# Reading a nanobody's interface with a Crp/Fnr family regulator

A phenylalanine projects from one helix of the target, a Crp/Fnr family transcriptional regulator from Pseudomonadota, and two leucines of the starting nanobody rest against it. The structures and binding effects described here may be plausible, but all are computed rather than measured.

Target sequence: MKDWEKRMLAAARDLEEGERETVIGFAEYLGQRGEKEERPTPEPVDIPRPEKESVVKAIRRLSATYPMLDKAKMLDETSQLMAEHTLQGREADSVIDELETVFYRHYERNFGTAGEDGE

Starting nanobody: EVQLVESGGGLVQPGGSLRLSCAASGFTSVILYEAWYRQAPGKGRELVAGIFLTGRTRYADSVKGRFTISRDNAKNTLYLQMNSLRPEDTAVYYCAALVLDTGRGEFLGHWGQGTLVTVSS

Co-folded model of the target and the binder:
């Protein structure tokens, strides 16, 4: 079992059933069509952004680009942007631009110039 | 199918208070986010307040400090407490949910029918 899988199971253990099902469903969605790869280093995978893509495809691509990120910790920000697209009609390209910023910021915070937290 | 039913709208004087409720039922999907939107006459629908699965909240600038969103998970009910109401808050208020349909791999929006709030001087 991969390290991120063990962490997801541990995090879900303390949730109530409704919360756990929601997190599991979102995690399954993010990984459902993505390619799973083990990464020995915490570097982003170089996956080009297509000229056109849906917000759903962009989330899958970004999840694959940053496999080292804890996607559960990004749930609120990702859900907010999805809601802006789905409920408020915000343009897909604009939402995708901001999604890229969100993923990069989380990567930089956890793996950037401060290095890995080996503590 | 998810169903959202709002209640608690009505006529209130400026400065008054009102509490909206949204009862949710029929869930077969994952709910990621719930929110209140409003639509004033001749205007588009705008976000008023949102609450995430984690419990974190957000508010439109025009209602910060006056409105409070909350959720009672045991009753599967979303609330909006509206204080210090102004005539500009007059609108139809809608409850909405962002749902991940795991069978289709899609994000879907569900909307209530709306409840009218009138703030008249």
């Amino acid at each position: 079992m991969k390290d991120w899988e063990k962490r997801m199971l541990a995090a879900a253990r303390d949730l109530e059933e409704g919360e756990r099902e929601t997190v599991i469903g979102f995690a399954e969605y993010l990984g459902q069509r993505g390619e799973k790869e083990e990464r020995p280093t915490p570097e982003p995978v170089d996956i080009p952004r297509p000229e056109k893509e849906s917000v759903v495809k962009a989330i899958r691509r970004l999840s694959a680009t940053y496999p080292m990120l804890d996607k559960a910790k990004m749930l609120d920000e990702t859900s907010q942007l999805m809601a802006e697209h789905t409920l408020q009609g915000r343009e897909a390209d604009s939402v995708i631009d901001e999604l890229e910023t969100v993923f990069y910021r989380h990567y930089e915070r956890n793996f950037g110039t401060a290095g890995e937290d080996g503590e | 199918e998810v169903q959202l039913v709002e209640s608690g709208g009505g006529l209130v004087q400026p400065g008054g208070s009102l509490r909206l409720s949204c009862a949710a039922s029929g869930f077969t999907s994952v709910i990621l986010y719930e929110a209140w939107y409003r639509q004033a006459p001749g205007k588009g629908r705008e976000l008023v307040a949102g609450i995430f699965l984690t419990g974190r909240t957000r508010y439109a600038d025009s209602v910060k400090g006056r409105f409070t969103i909350s959720r009672d998970n045991a009753k599967n009910t979303l609330y909006l407490q509206m204080n210090s109401l102004r005539p500009e808050d007059t609108a139809v208020y809608y409850c909405a949910a962002l749902v991940l349909d795991t069978g289709r791999g899609e994000f879907l929006g569900h909307w209530g029918q709306g409840t009218l709030v009138t703030v008249s001087s």

Numbering runs sequentially along each chain, with no antibody scheme. Each step modifies the best design so far, and its substitutions are kept only if the prediction improves.

## Around the target's Phe26, Gln80 and Leu87

Weaker or stronger: the binder with L100I? Neither, by prediction. In CDR3, isoleucine lies against the target's Phe26 as leucine does, suggesting that either hydrophobic shape serves here.

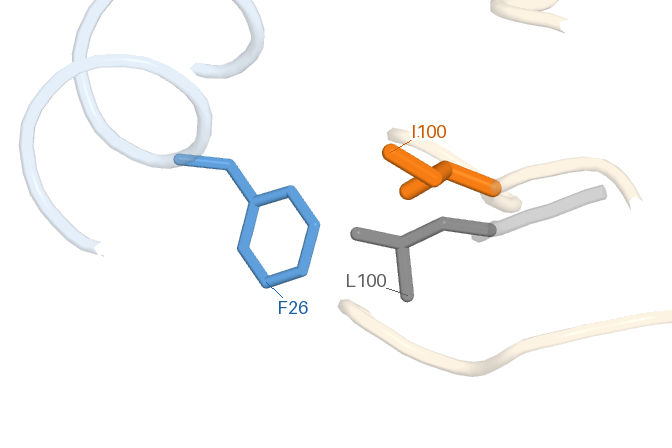
L100I beside target Phe26, with the old binder laid onto the new pose, the old side chain gray, the new one orange and the target blue. In every panel, a dashed line is a polar contact in that particular model; a bond that most other predictions lack is treated as absent in the text.

Briefly, what does A96I do to binding? It is predicted to impair it severely. The binder's Ala96, at the base of CDR3, sits against target Leu87, and with isoleucine no reliable pose emerges. The larger side chain probably lacks room.

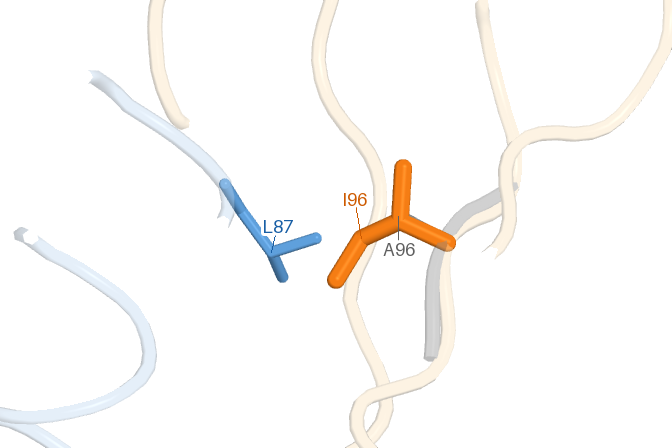
A96I beside target Leu87, with the variant laid onto the earlier pose.

Does F52L make this a better or a worse binder? Neither; predicted binding stays comparable. The CDR2 phenylalanine spans target Asp76, Ser79 and Gln80. Leucine loses Ser79 but keeps the other two in a shifted pose, so the ring seems dispensable.

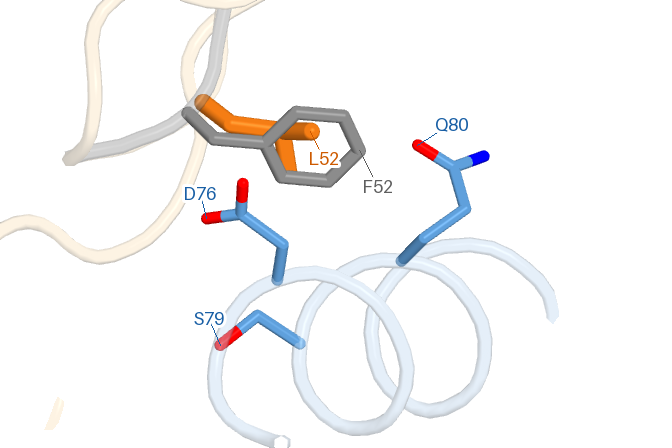
F52L with target Asp76, Ser79 and Gln80.

Does F107Y/L108Y weaken or strengthen association with the target? It strengthens the modelled association, and both CDR3 substitutions are carried forward. The binder's Phe107 touches target Phe26, Val56 and Met82. Tyrosine trades Phe26 for Ile59 and adds a hydrogen bond to target Tyr29, plausibly suiting a hydrophobic patch with a polar edge. Binder residue 108 only grazes target Thr86, before and after.

The pose also shifts, bringing the binder's Val30, Leu53 and Thr102 against target Phe26. The contacts draw attention to position 107, but neither substitution is tested alone.

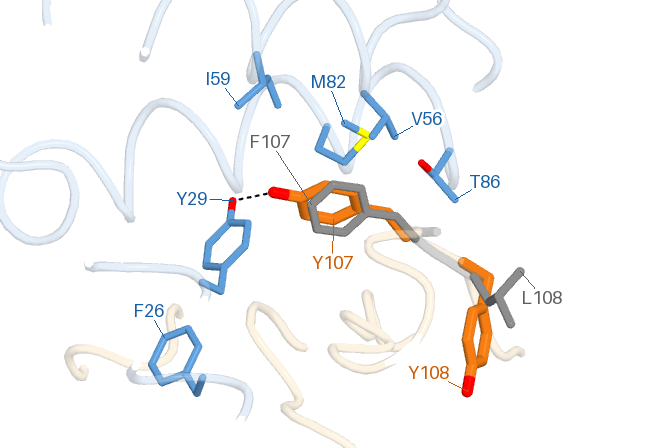
F107Y/L108Y with target Phe26, Tyr29, Val56, Ile59, Met82 and Thr86.

## CDR1 and the rim of the site

Is V30I/G103R a gain, a loss or neutral for binding? Neutral, as computed. In CDR1, Ile30 keeps valine's contact with target Phe26 and also reaches target Thr22, to no evident benefit. CDR3 position 103 makes no lasting contact as glycine or arginine.

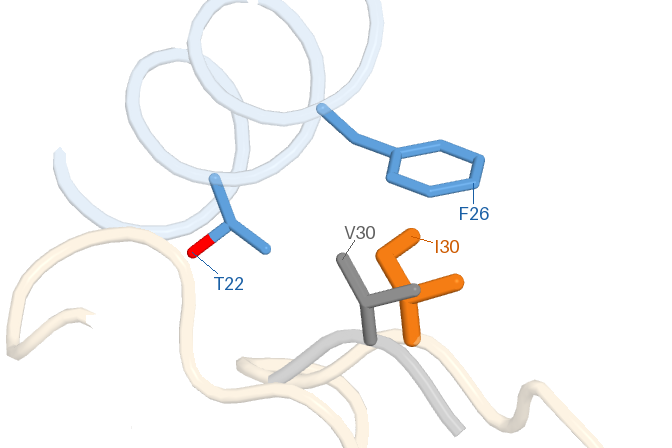
V30I with target Thr22 and Phe26.

Is the binder with L32I weaker or stronger? Much weaker, the prediction says. Leu32 in CDR1 rests on target Phe26, whereas isoleucine finds no stable partner. The binder's Tyr33 gains contact with target Leu87, but its Tyr107 loses the hydrogen bond to target Tyr29. Since the two side chains are isomers, branching close to the backbone is the likely problem.

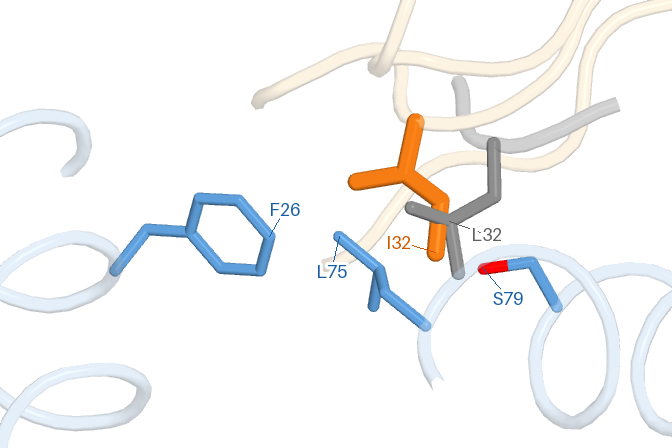
L32I with target Phe26, Leu75 and Ser79.

In short, how does L32S affect binding? It greatly impairs predicted binding. Serine gives up target Phe26 and merely brushes Ser79, while the binder's Tyr33 again meets target Leu87. Together with the isoleucine result, this suggests that position 32 needs both the hydrophobic bulk and the shape of leucine.

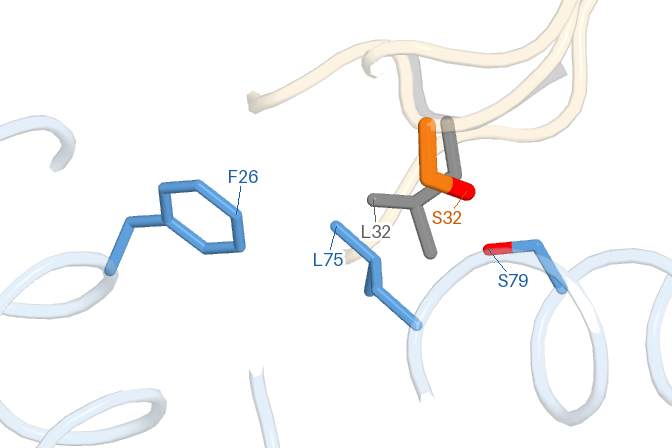
L32S with target Phe26, Leu75 and Ser79.

Would you judge the R58Y/G105W variant a better or a worse binder? Neither; it is expected to bind comparably. In CDR2, tyrosine loses arginine's contact with target Gln80. In CDR3, glycine's backbone hydrogen bond to target Arg60 gives way to tryptophan lying against target Tyr29 and Arg60. The backbone of binder Thr28 also gains a hydrogen bond to target Thr22, so gains and losses may cancel.

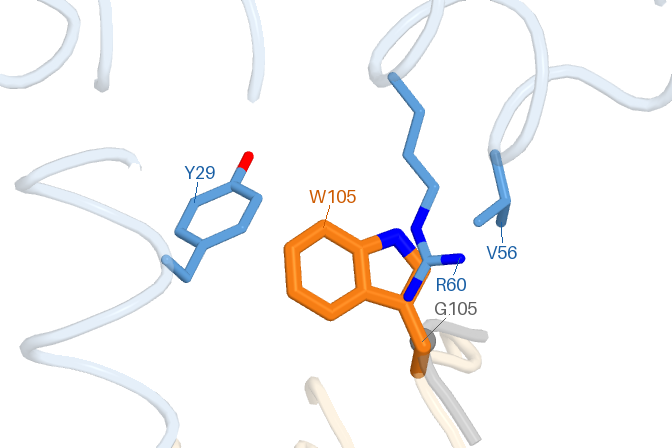
G105W with target Tyr29, Val56 and Arg60.

Does V30I alone weaken or strengthen the association? It does neither in the model. Isoleucine again adds target Thr22 to the existing Phe26 contact, a reminder that touching more surface need not help.

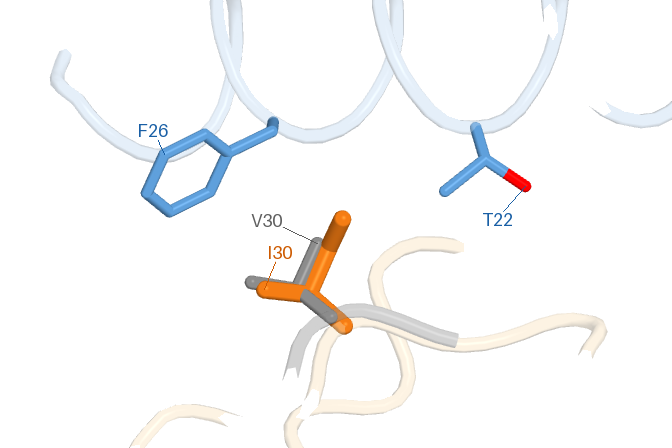
V30I beside target Thr22 and Phe26.

How would you label S29G: gain, loss or neutral? A predicted gain, and it joins the best design so far. This CDR1 position only skims target Thr22 as either residue, so the contacts do not explain the result. Glycine may allow the loop a more favorable backbone shape.

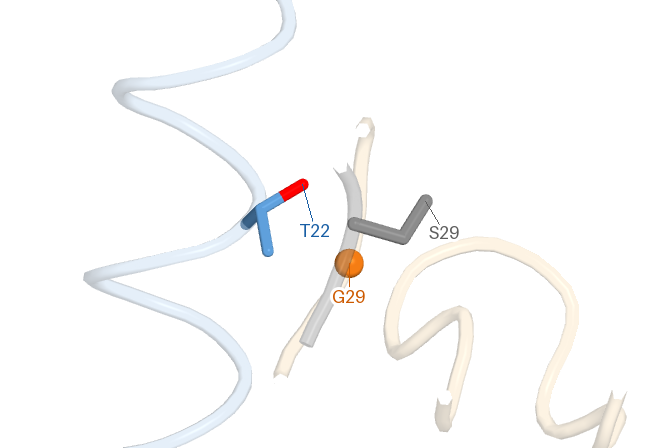
S29G beside target Thr22.

## The target helix from Asp76 to Gln88

Weaker or stronger: the binder carrying A96D? Far weaker, by prediction. Alanine's fit against target Leu87 gives way to a complex that cannot be placed with confidence. Burying a charge beside leucine would be costly, but hydrophobic isoleucine also fares badly, so limited space is the simpler shared explanation.

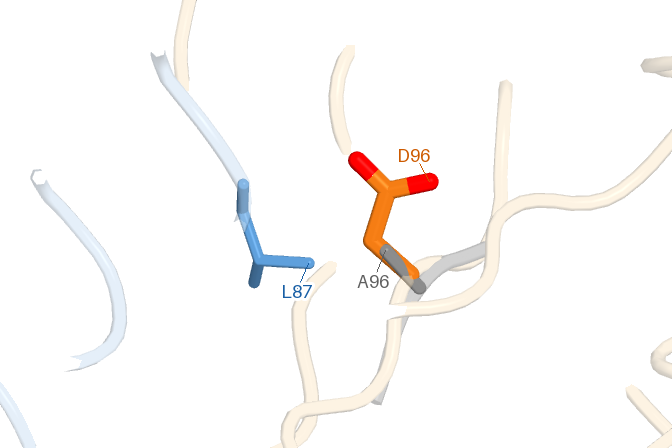
A96D beside target Leu87.

Briefly, what does Y33I/T54V/G109R do to binding? It sharply impairs computed binding. Beforehand, Tyr33 in CDR1 covers target Ala83, Thr54 in CDR2 touches and hydrogen-bonds to target Asp76, and Gly109 in CDR3 grazes target Thr86 and Leu87. The variant has no dependable pose. The lost ring, the lost hydroxyl at position 54 or the bulky arginine could each contribute.

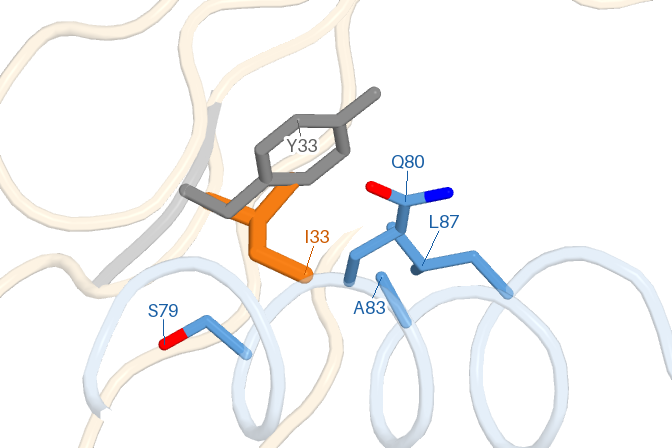
Y33I with target Ser79, Gln80, Ala83 and Leu87, the variant laid onto the earlier pose.

## The loops facing target Phe26, Asp76 and Met82

Does V30A/T102S give a better or a worse binder? A worse one, as modelled. The binder's Val30 touches target Phe26, and its Thr102 in CDR3 touches target Gly25 and Phe26. Neither smaller replacement holds a contact. Trimming methyl groups probably loosens the enclosure around the ring, though each substitution's share is unknown.

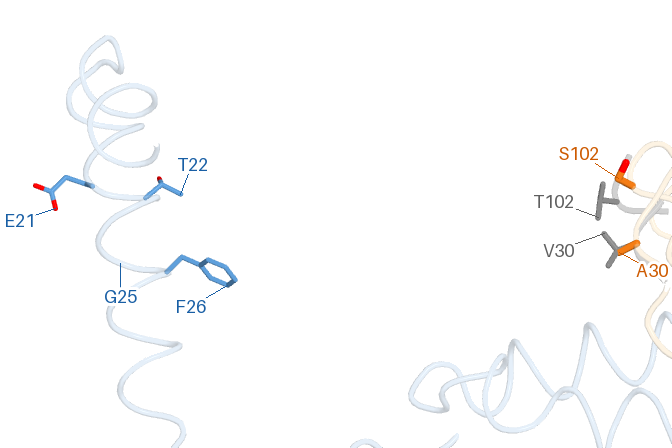
V30A/T102S with target Glu21, Thr22, Gly25 and Phe26.

Does G29T/L98S/Y107V weaken or strengthen the association? It weakens the predicted association greatly. Leu98 in CDR3 spans target Ser79, Met82, Ala83 and Thr86, while serine manages only contact with Ala83 and a hydrogen bond to Thr86. The binder's Val107 keeps target Val56 and Met82 but exchanges Ile59 for Thr86, and its Thr29 loses glycine's faint touch on target Thr22.

As the pose shifts, binder Arg58 leaves target Gln80, and binder Gly105 loses its hydrogen bond to target Arg60. Binder Tyr33 reaches target Leu87, and binder Glu106 hydrogen-bonds to target Ser54. The new polar bonds seem a poor trade for hydrophobic coverage, although no single substitution can be blamed.

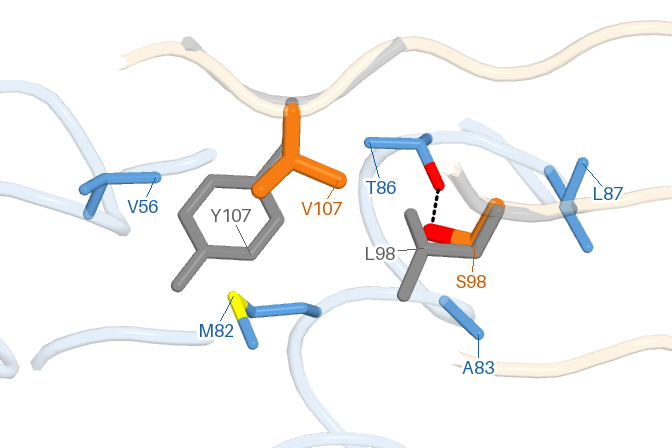
L98S/Y107V with target Val56, Met82, Ala83, Thr86 and Leu87, the old binder laid onto the new pose.

With glycine now next to it, is V30I a gain, a loss or neutral? Neutral again in the prediction. Isoleucine touches target Thr22 as well as Phe26, while the framework's Tyr37 loses contact with target Leu87.

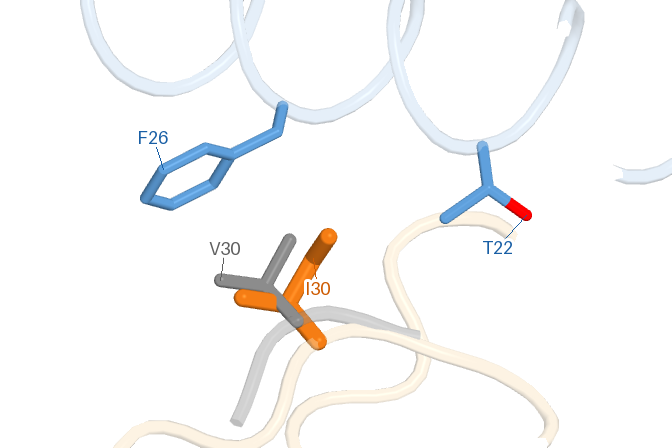
V30I near target Thr22 and Phe26.

Is the binder with I31V/T54S/E106Q weaker or stronger? It is predicted to be stronger, and all three substitutions are kept. CDR1 position 31 has no persistent contact either way. The binder's Ser54 retains the hydrogen bond to target Asp76 without threonine's packing, suggesting that the hydroxyl is enough. In CDR3, Gln106 drops glutamate's glancing contacts with target Val56 and Arg60. No new contact explains the gain, which belongs to the three together.

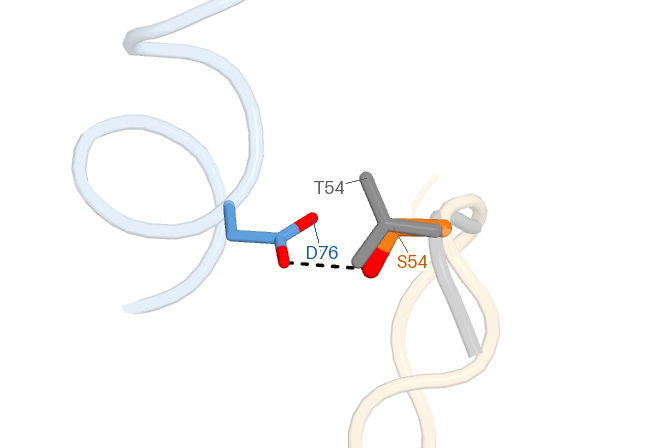
T54S beside target Asp76.

In short, how does Y33H/L98V/Y107F affect binding? It is expected to impair it severely. In the best design so far, Tyr33 covers target Ala83, Leu98 lies along the same helix, and Tyr107 hydrogen-bonds to target Tyr29 while touching target Val56, Ile59 and Met82. The variant yields no trustworthy pose. Two smaller side chains and a missing hydroxyl may undermine neighboring contacts, but their effects cannot be separated.

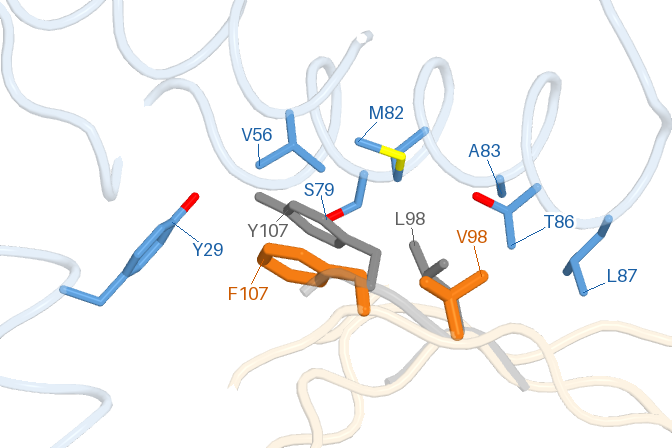
L98V/Y107F with target Tyr29, Val56, Ser79, Met82, Ala83, Thr86 and Leu87, the variant laid onto the earlier pose.

## What this target asks of a binder

The best design overall carries S29G/I31V/T54S/E106Q/F107Y/L108Y. It is predicted to bind far better than the starting nanobody, with a confidently modelled interface.

Its sequence: EVQLVESGGGLVQPGGSLRLSCAASGFTGVVLYEAWYRQAPGKGRELVAGIFLSGRTRYADSVKGRFTISRDNAKNTLYLQMNSLRPEDTAVYYCAALVLDTGRGQYYGHWGQGTLVTVSS

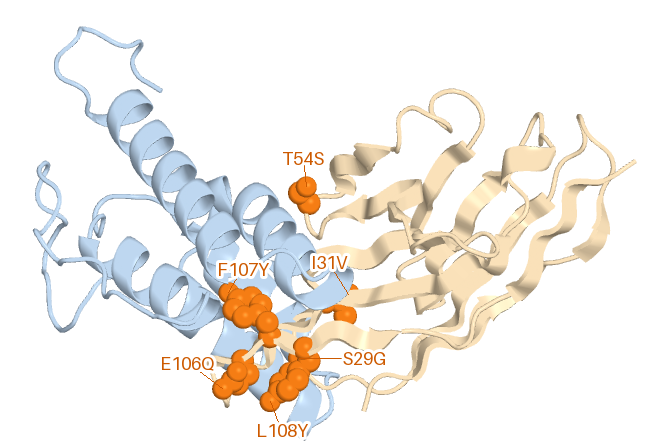
The whole final complex, with the target pale blue, the binder pale orange and the side chains that differ from the start as orange spheres.

The predictions favor a largely hydrophobic collar around target Phe26, formed by the binder's Val30, Leu32, Leu53, Leu100 and Thr102. Position 32 prefers leucine, whereas 30 and 100 tolerate isoleucine. Nearby, they favor glycine at binder position 29 and designs with Tyr107, which covers target Val56, Ile59 and Met82 and hydrogen-bonds to target Tyr29.

Along the target helix bearing Ala83 and Leu87, the favored binder offers broad packing from Tyr33, Leu98 and Trp111, with a small alanine at 96. Hydrogen bonds complete the site, from binder Ser54, Arg58, Tyr37 and the Gly105 backbone to target Asp76, Gln80, Gln88 and Arg60, respectively.

The predictions argue against bulk or charge at binder position 96, isoleucine or serine at 32, and trimming 30 and 102 together. They also disfavor the combinations that shrink 33, 98 or 107, though none of those reductions is tested alone.